# Minibinder design against a bacterial 8-oxo-dGTP diphosphatase

The target was a bacterial 8-oxo-dGTP diphosphatase, an enzyme that hydrolyzes an oxidized DNA building block. Its binding site combined a loop and strand running from E to A in the chain's latter half, neighboring strands and a short helix.

Target sequence: MIRVSVGIITQGTHVLICQRRGQDLHALKWEFPGGKAQDTEDDATCLQRELQEELQITAMIGEQLHETVHHYPNGRSVALTFLHVPSYTGEVVNTQFHALLWAKPTRLPEYDFLEGDLDFVARLARGDWPQLFRTLNPEPRTPNFP

Starting binder, 64 residues: RRSRLESVRVAESQQVGPNERQYRLDLRWRDASGRVTTVTAEFSQNRRSRHVFAADEIEAAAPR

In silico complex, binder last:
């Protein structure tokens, strides 16, 4: 079974979402940044390494929010672990995605996410983790990045 | 409201101030019938991060 860690990177009332490239498997689907764990990595180490590679940030890995197993038609199964990323150093740079957006969680169901992410997306959008979006409470500076 | 954002493409960008860059984006939207419409949106961002956009502004450009 393949182990994948994905980062729920929050800033104010927004979460970072990524669109896969047109040449990639599952072309143009939306996802959260992250990747496949190596055999000796724990989930947090995996995610920190992937976020450095994909987004050029050094992430603080927080609590596990959710875990699921997704079964693809080809017989492959993926164990997905969703980890909160409450903070990071550096500035997000889009190095590997077709698009990279700061979006409100309530709007995520409007995006064409990977099938394996749909249950988590629905839960996040309905407010199952309201504490993620109360960071230091209303940030005077908006996440209107850049 | 029915349309989903399919893709975001940076058509042009230009620095217009020390920390401000103007973007012109081609936004592809797909409606429930499968029809694709491309809408051009222009706005400026006051950050040095490149090709990371606020979804709120893109969503406001959705076709009617």

All structures were computer models, and every binding outcome was predicted from them rather than measured.

Initially, the binder's first strand lay near target Q19, H98 and A99, its loop and helix followed target L100 to A103, and that helix also reached H14 and R107. Each round changed the best design so far, called the parent sequence.

## Round 1: R to G at position 47

When R to G at position 47 was applied, predicted binding strengthened greatly, and the change was kept. Binder R47 had only grazed target E91, and G47 made no steady contact. Nearby, however, binder S49 gained a hydrogen bond to E91, while R50 packed against target V93 and paired backbones with N94, although S7 lost its packing on target H98. Glycine's flexibility may have let the loop settle against the target.

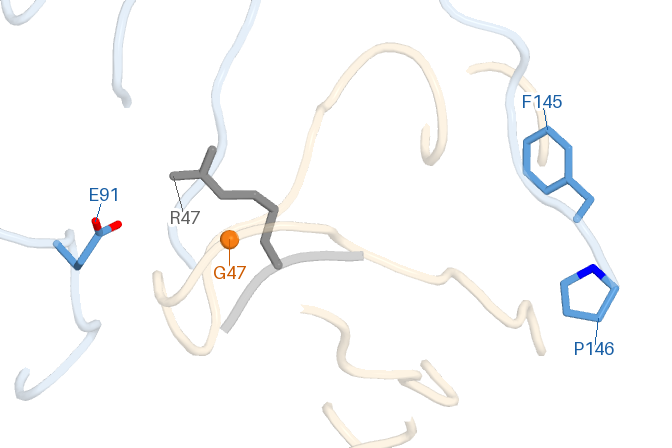
R to G at position 47 with target E91, F145 and P146; close-ups show the old side chain in gray, the new in orange and target residues in blue. The close-ups each come from a single predicted structure, whose polar contacts are dashed; only those that persist from model to model count as bonds in the text.

## Round 2: R to T at position 9

The R to T variant at position 9 was predicted to bind more strongly than the parent sequence and replaced it. Binder R9, on the first strand, had no steady partner. T9 packed against and hydrogen-bonded to target H98, and binder V8 gained a backbone hydrogen bond to the same residue. Short, polar and well suited to strands, threonine probably fitted this histidine better.

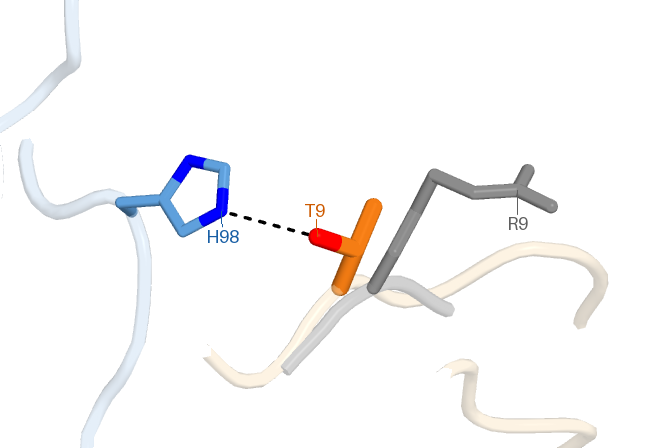
R to T at position 9 with target H98.

## Round 3: R to Y at position 21

Once R to Y at position 21 was made, the modelled grip loosened, so the change was dropped. Neither residue, on the binder's second strand, touched the target steadily, leaving the loss unexplained by contacts.

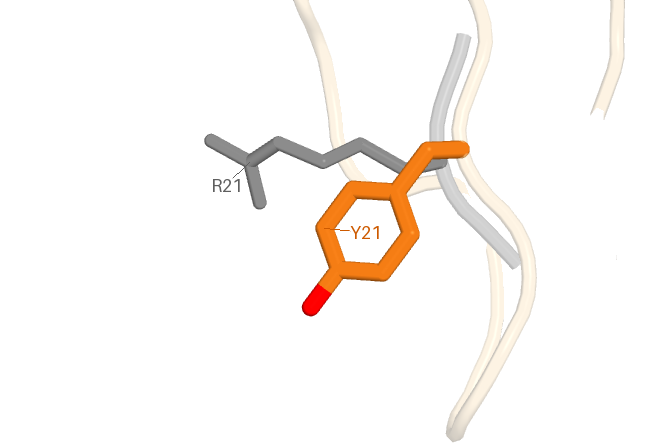
R to Y at position 21, with no target residue close enough to draw.

## Round 4: S to G at position 49 and H to G at position 51

When S to G at position 49 and H to G at position 51 were introduced, predicted binding declined, and neither was kept. Binder G49 reached target E91 through its backbone in place of serine's hydrogen bond, while position 51 still only brushed N94 and L100. Binder R48 and V52 gained contacts with target E91 and W102 respectively, but the extra glycines may have left the loop too flexible.

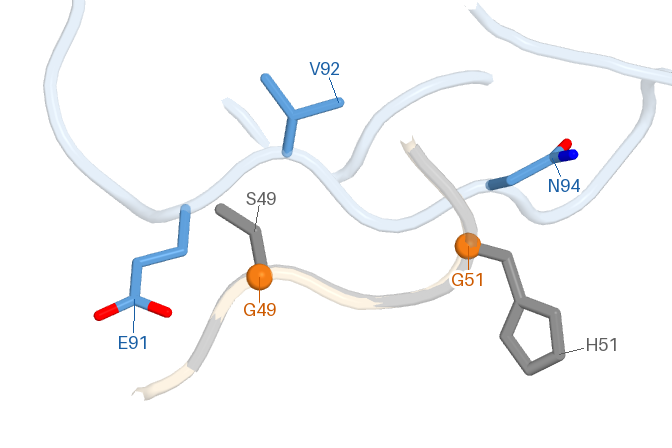
S to G at position 49 and H to G at position 51 with target E91, V92 and N94.

## Round 5: H to G at position 51

After H to G at position 51 alone, computed affinity was about level with the parent sequence, which stayed. Either residue made only glancing contact with target N94 and L100. The previous loss therefore seemed to involve G49, alone or together with G51.

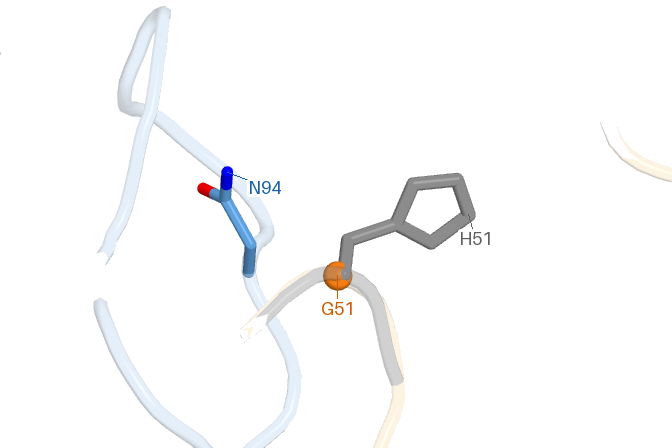
H to G at position 51 with target N94.

## Round 6: R to H at position 50 and E to K at position 59

With R to H at position 50 and E to K at position 59 applied, predicted binding weakened sharply, and the pair was discarded. Binder H50 preserved the backbone bonds to target V92 and N94 and the packing on V93. In the binder's helix, E59 had formed a salt bridge with target R107 and a hydrogen bond with Y111. K59 bridged to target E110 instead, placing its positive charge near R107. Neither change could be blamed individually.

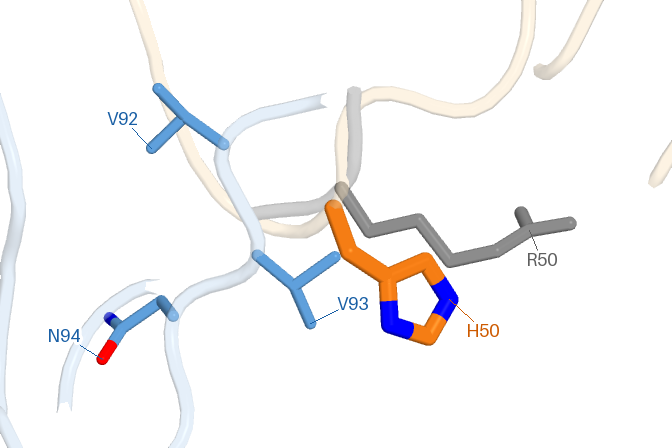
R to H at position 50 with target V92, V93 and N94.

## Round 7: E to I at position 6 and E to M at position 59

The variant with E to I at position 6 and E to M at position 59 was on par with the parent sequence in predicted binding and was not adopted. Binder I6 retained the hydrogen bond to target Q19, which used the backbone. M59 exchanged the bonds to target R107 and Y111 for packing on E110. The salt bridge thus looked dispensable, unless the changes offset each other.

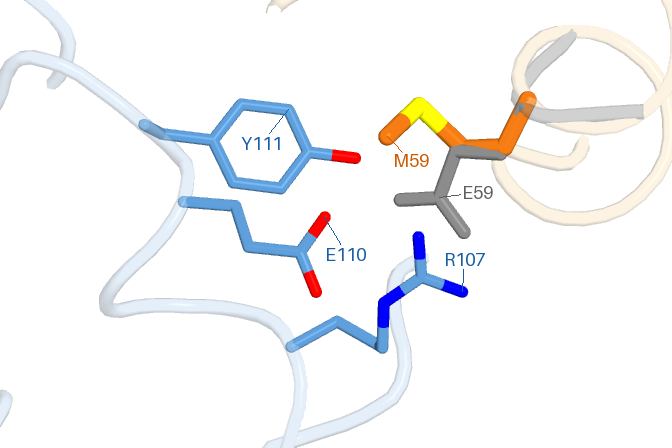
E to M at position 59 with target R107, E110 and Y111.

## Round 8: R to E at position 4, F to E at position 53 and E to K at position 59

Once R to E at position 4, F to E at position 53 and E to K at position 59 were made, the expected grip was far looser, and all were dropped. No reliable binding arrangement emerged. Binder R4 had lain near target E110, and F53 had paired backbones with L100 and W102. Glutamates beside an acid and a hydrophobic strand were plausible liabilities, though neither was tested alone.

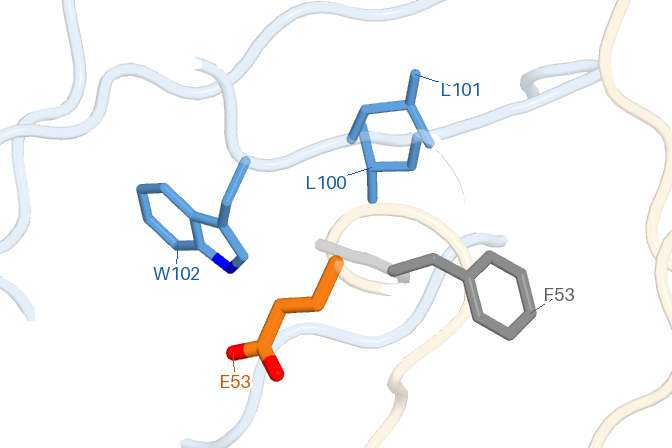
F to E at position 53, overlaid on the parent sequence's pose, with target L100, L101 and W102.

## Round 9: F to I at position 53

When F to I at position 53 was introduced, predicted binding fell steeply, so phenylalanine stayed. Binder I53 kept the backbone pairing and packed against target L101, and new contacts appeared elsewhere. However, binder R48 and S49 lost their contacts with target E91, and R50 its backbone bond to V92. The branched side chain may have shifted the loop.

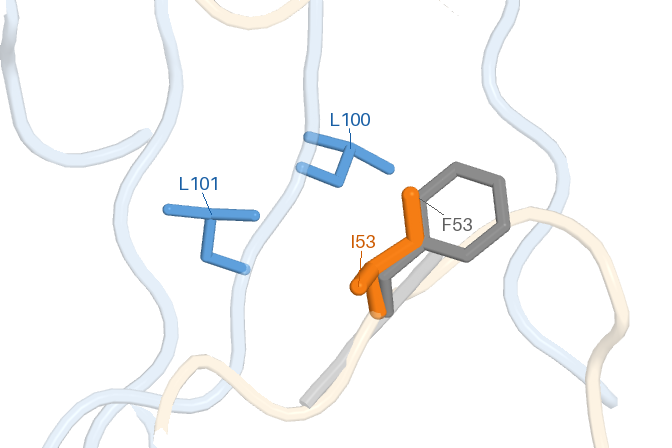
F to I at position 53 with target L100 and L101.

## Round 10: S to D at position 7

After S to D at position 7, the binder showed a large loss in computed affinity, and the change was rejected. Binder S7 had only skimmed target Q19 and H98. D7 hydrogen-bonded to and packed against H98, but binder T9 lost those same interactions, suggesting that aspartate displaced a better partner.

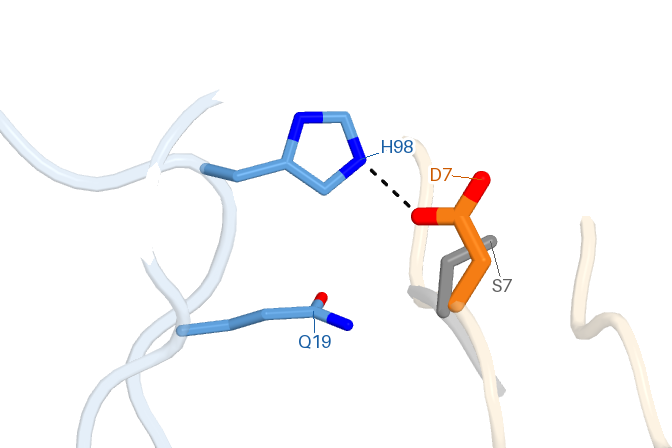
S to D at position 7 with target Q19 and H98.

## Round 11: S to H at position 49

Applying S to H at position 49 greatly weakened predicted binding, and serine was retained. Binder H49 still hydrogen-bonded to target E91 and added packing on P143, but neighboring R50 lost its backbone bond to target V92 and packing on V93. The bulkier ring probably pushed the loop out of place.

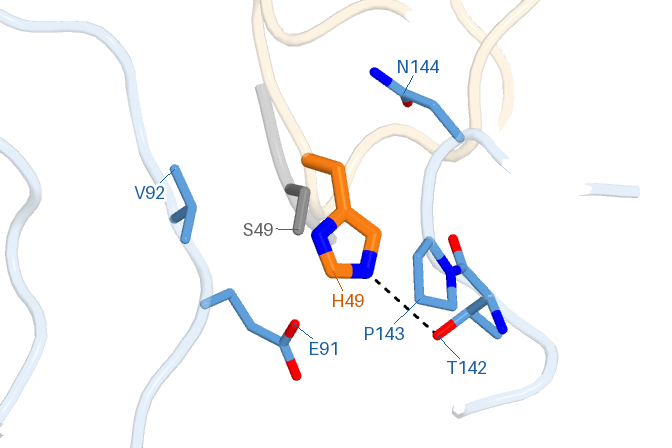
S to H at position 49 with target E91, V92, T142, P143 and N144.

## Round 12: A to G at position 55

The A to G variant at position 55 was predicted to bind far more weakly and was set aside. Binder A55 had packed against target L101 and A103 and paired backbones with W102. With glycine, the complex could not be modelled confidently. Removing the methyl group probably cost both packing and helix stability.

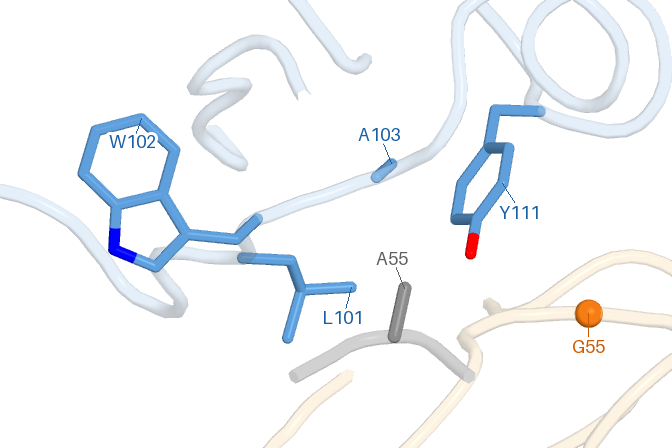
A to G at position 55, overlaid on the parent sequence's pose, with target L101, W102, A103 and Y111.

## Round 13: S to P at position 7 and D to T at position 56

Once S to P at position 7 and D to T at position 56 were made, the modelled grip was much looser, and neither was kept. The binder's placement became uncertain. Proline could have distorted the first strand, while threonine replaced the binder aspartate that hydrogen-bonded to target H14. Either might have sufficed.

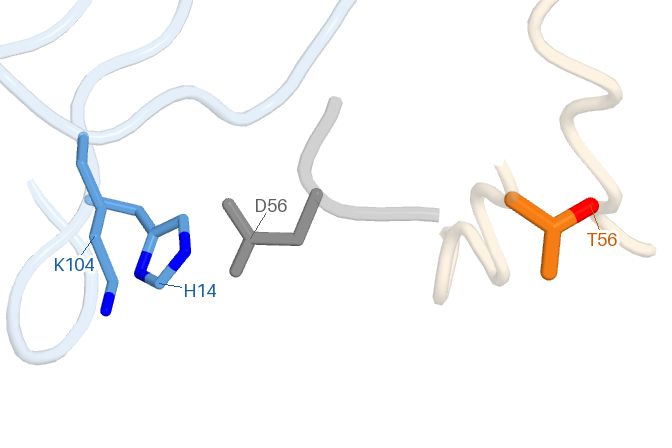
D to T at position 56, overlaid on the parent sequence's pose, with target H14 and K104.

## Round 14: V to I at position 16, V to D at position 52 and A to I at position 55

Introducing V to I at position 16, V to D at position 52 and A to I at position 55 lowered predicted binding drastically, and the set was discarded. No dependable pose was found. Binder V16 had no steady contact, but V52 had packed against target V92 and L100. Charge in that hydrophobic patch, or crowding where A55 met target L101 and A103, could explain the loss.

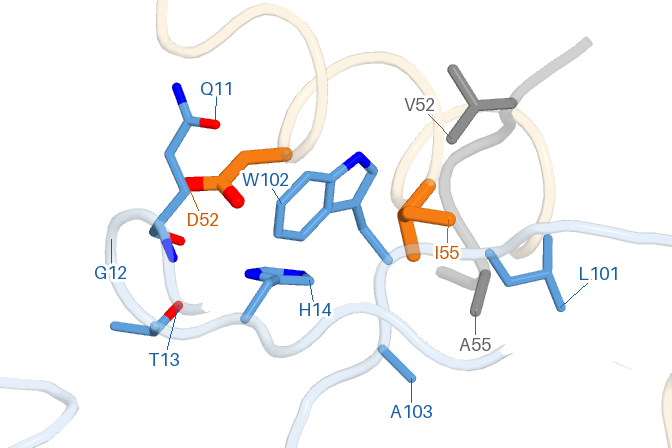
A to I at position 55 and V to D at position 52 with target Q11, G12, T13, H14, L101, W102 and A103.

## Round 15: S to G at position 49, E to K at position 59 and A to F at position 61

After S to G at position 49, E to K at position 59 and A to F at position 61, computed affinity rose, and all were carried forward. Binder G49 held target E91 through its backbone. K59 traded the salt bridge with target R107 for one with E110, remaining near R107 and bonded to Y111. Position 61, in the binder's helix, made no steady contact before or after. The contacts singled out no cause.

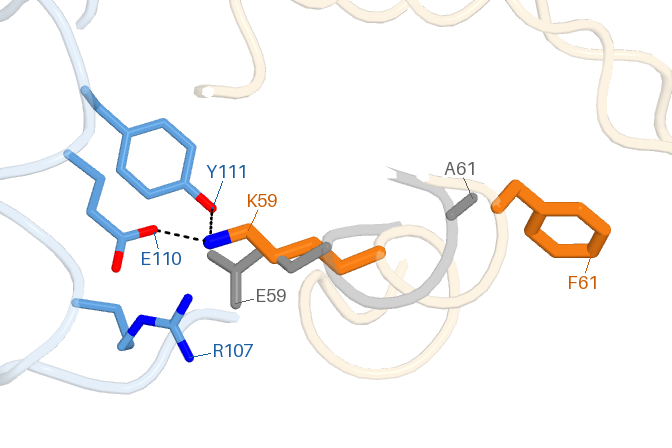
E to K at position 59 and A to F at position 61 with target R107, E110 and Y111.

## Round 16: H to G at position 51

When H to G at position 51 was applied to this parent sequence, predicted binding weakened severely, so histidine stayed. Position 51 still hardly touched the target. Binder V52 gained packing on target W102, but R50 lost its contacts with V93 and N94, and F53 its packing on L101. Together with rounds 4 and 5, this suggested that G51 was tolerated with S49 but not with G49.

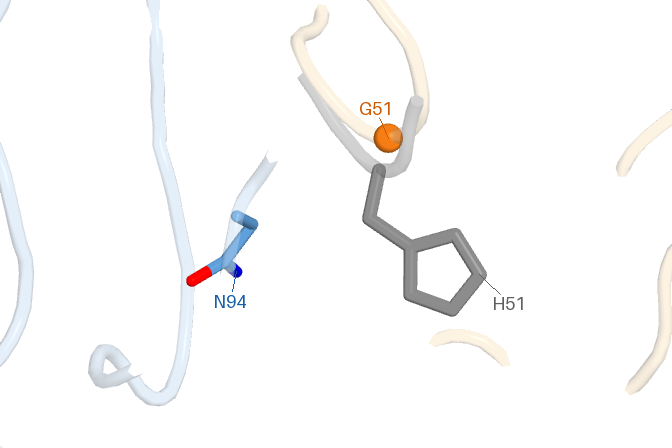
H to G at position 51 with target N94.

## Round 17: D to N at position 56

The D to N variant at position 56 bound far more weakly in the prediction and was dropped. Binder D56 had hydrogen-bonded to target H14, whereas N56 yielded no trustworthy pose. Because asparagine is similar in size but neutral, the carboxylate itself probably mattered.

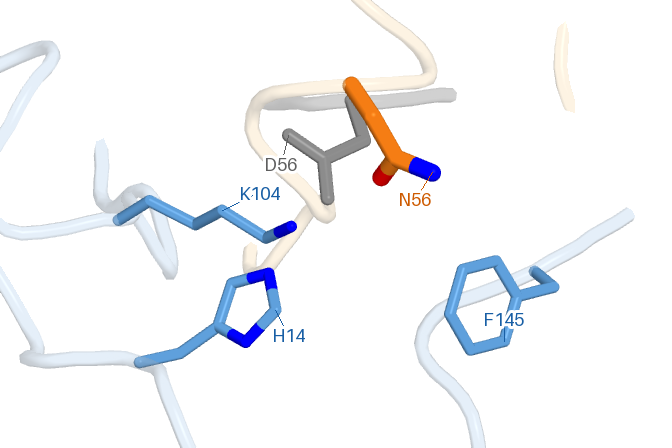
D to N at position 56 with target H14, K104 and F145.

## Round 18: G to S at position 49 and K to E at position 59

Once G to S at position 49 and K to E at position 59 were made, the predicted grip tightened, and both were kept. Binder S49 hydrogen-bonded to target E91, and E59 regained its salt bridge with R107, despite lying near E110. The result differed from the round 2 design only by F61, implying that phenylalanine drove the round 15 gain, though no target contact explained how.

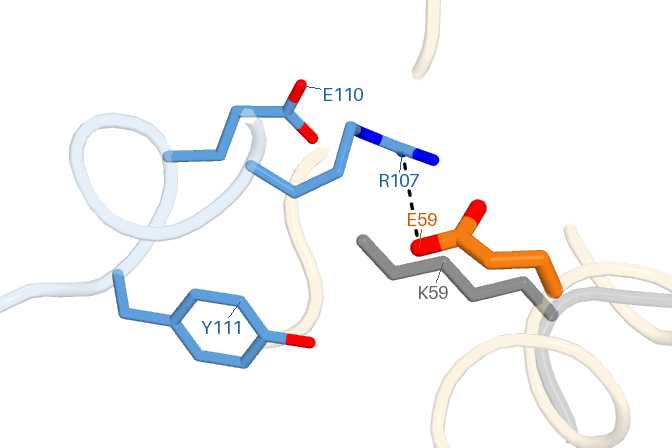
K to E at position 59 with target R107, E110 and Y111.

## The resulting design

The best design came from round 18 and carried T9, G47 and F61. It had a confidently modelled interface and was predicted to bind far better than the starting binder.

Final sequence: RRSRLESVTVAESQQVGPNERQYRLDLRWRDASGRVTTVTAEFSQNGRSRHVFAADEIEAFAPR

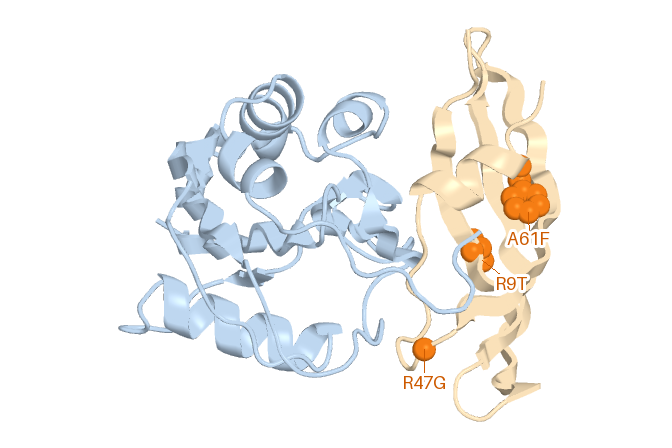
The final complex, with the target pale blue, the binder pale orange and side chains differing from the start as orange spheres.

## What the predictions favored

The modelled interface rested on backbone pairing: binder R50 with target V92 and N94, F53 with L100 and W102, and A55 with W102. Around this, the predictions favored phenylalanine over isoleucine at binder position 53, alanine's small methyl group at 55, aspartate at 56 facing target H14, and threonine at 9 against target H98. Hydrophobic V52 suited target V92 and L100, though it was never changed alone.

Binder G47 and F61 appeared to help indirectly. Serine at 49, facing target E91, and glutamate at 59, facing R107, were favored together, although position 59 accepted other side chains in some combinations.

The predictions argued against histidine at binder position 49, glycines at both 49 and 51, aspartate at 7, tyrosine at 21, glycine at 55 and asparagine at 56. New contacts tended not to pay when they displaced the existing hold on target H98 or on the E91 to N94 loop.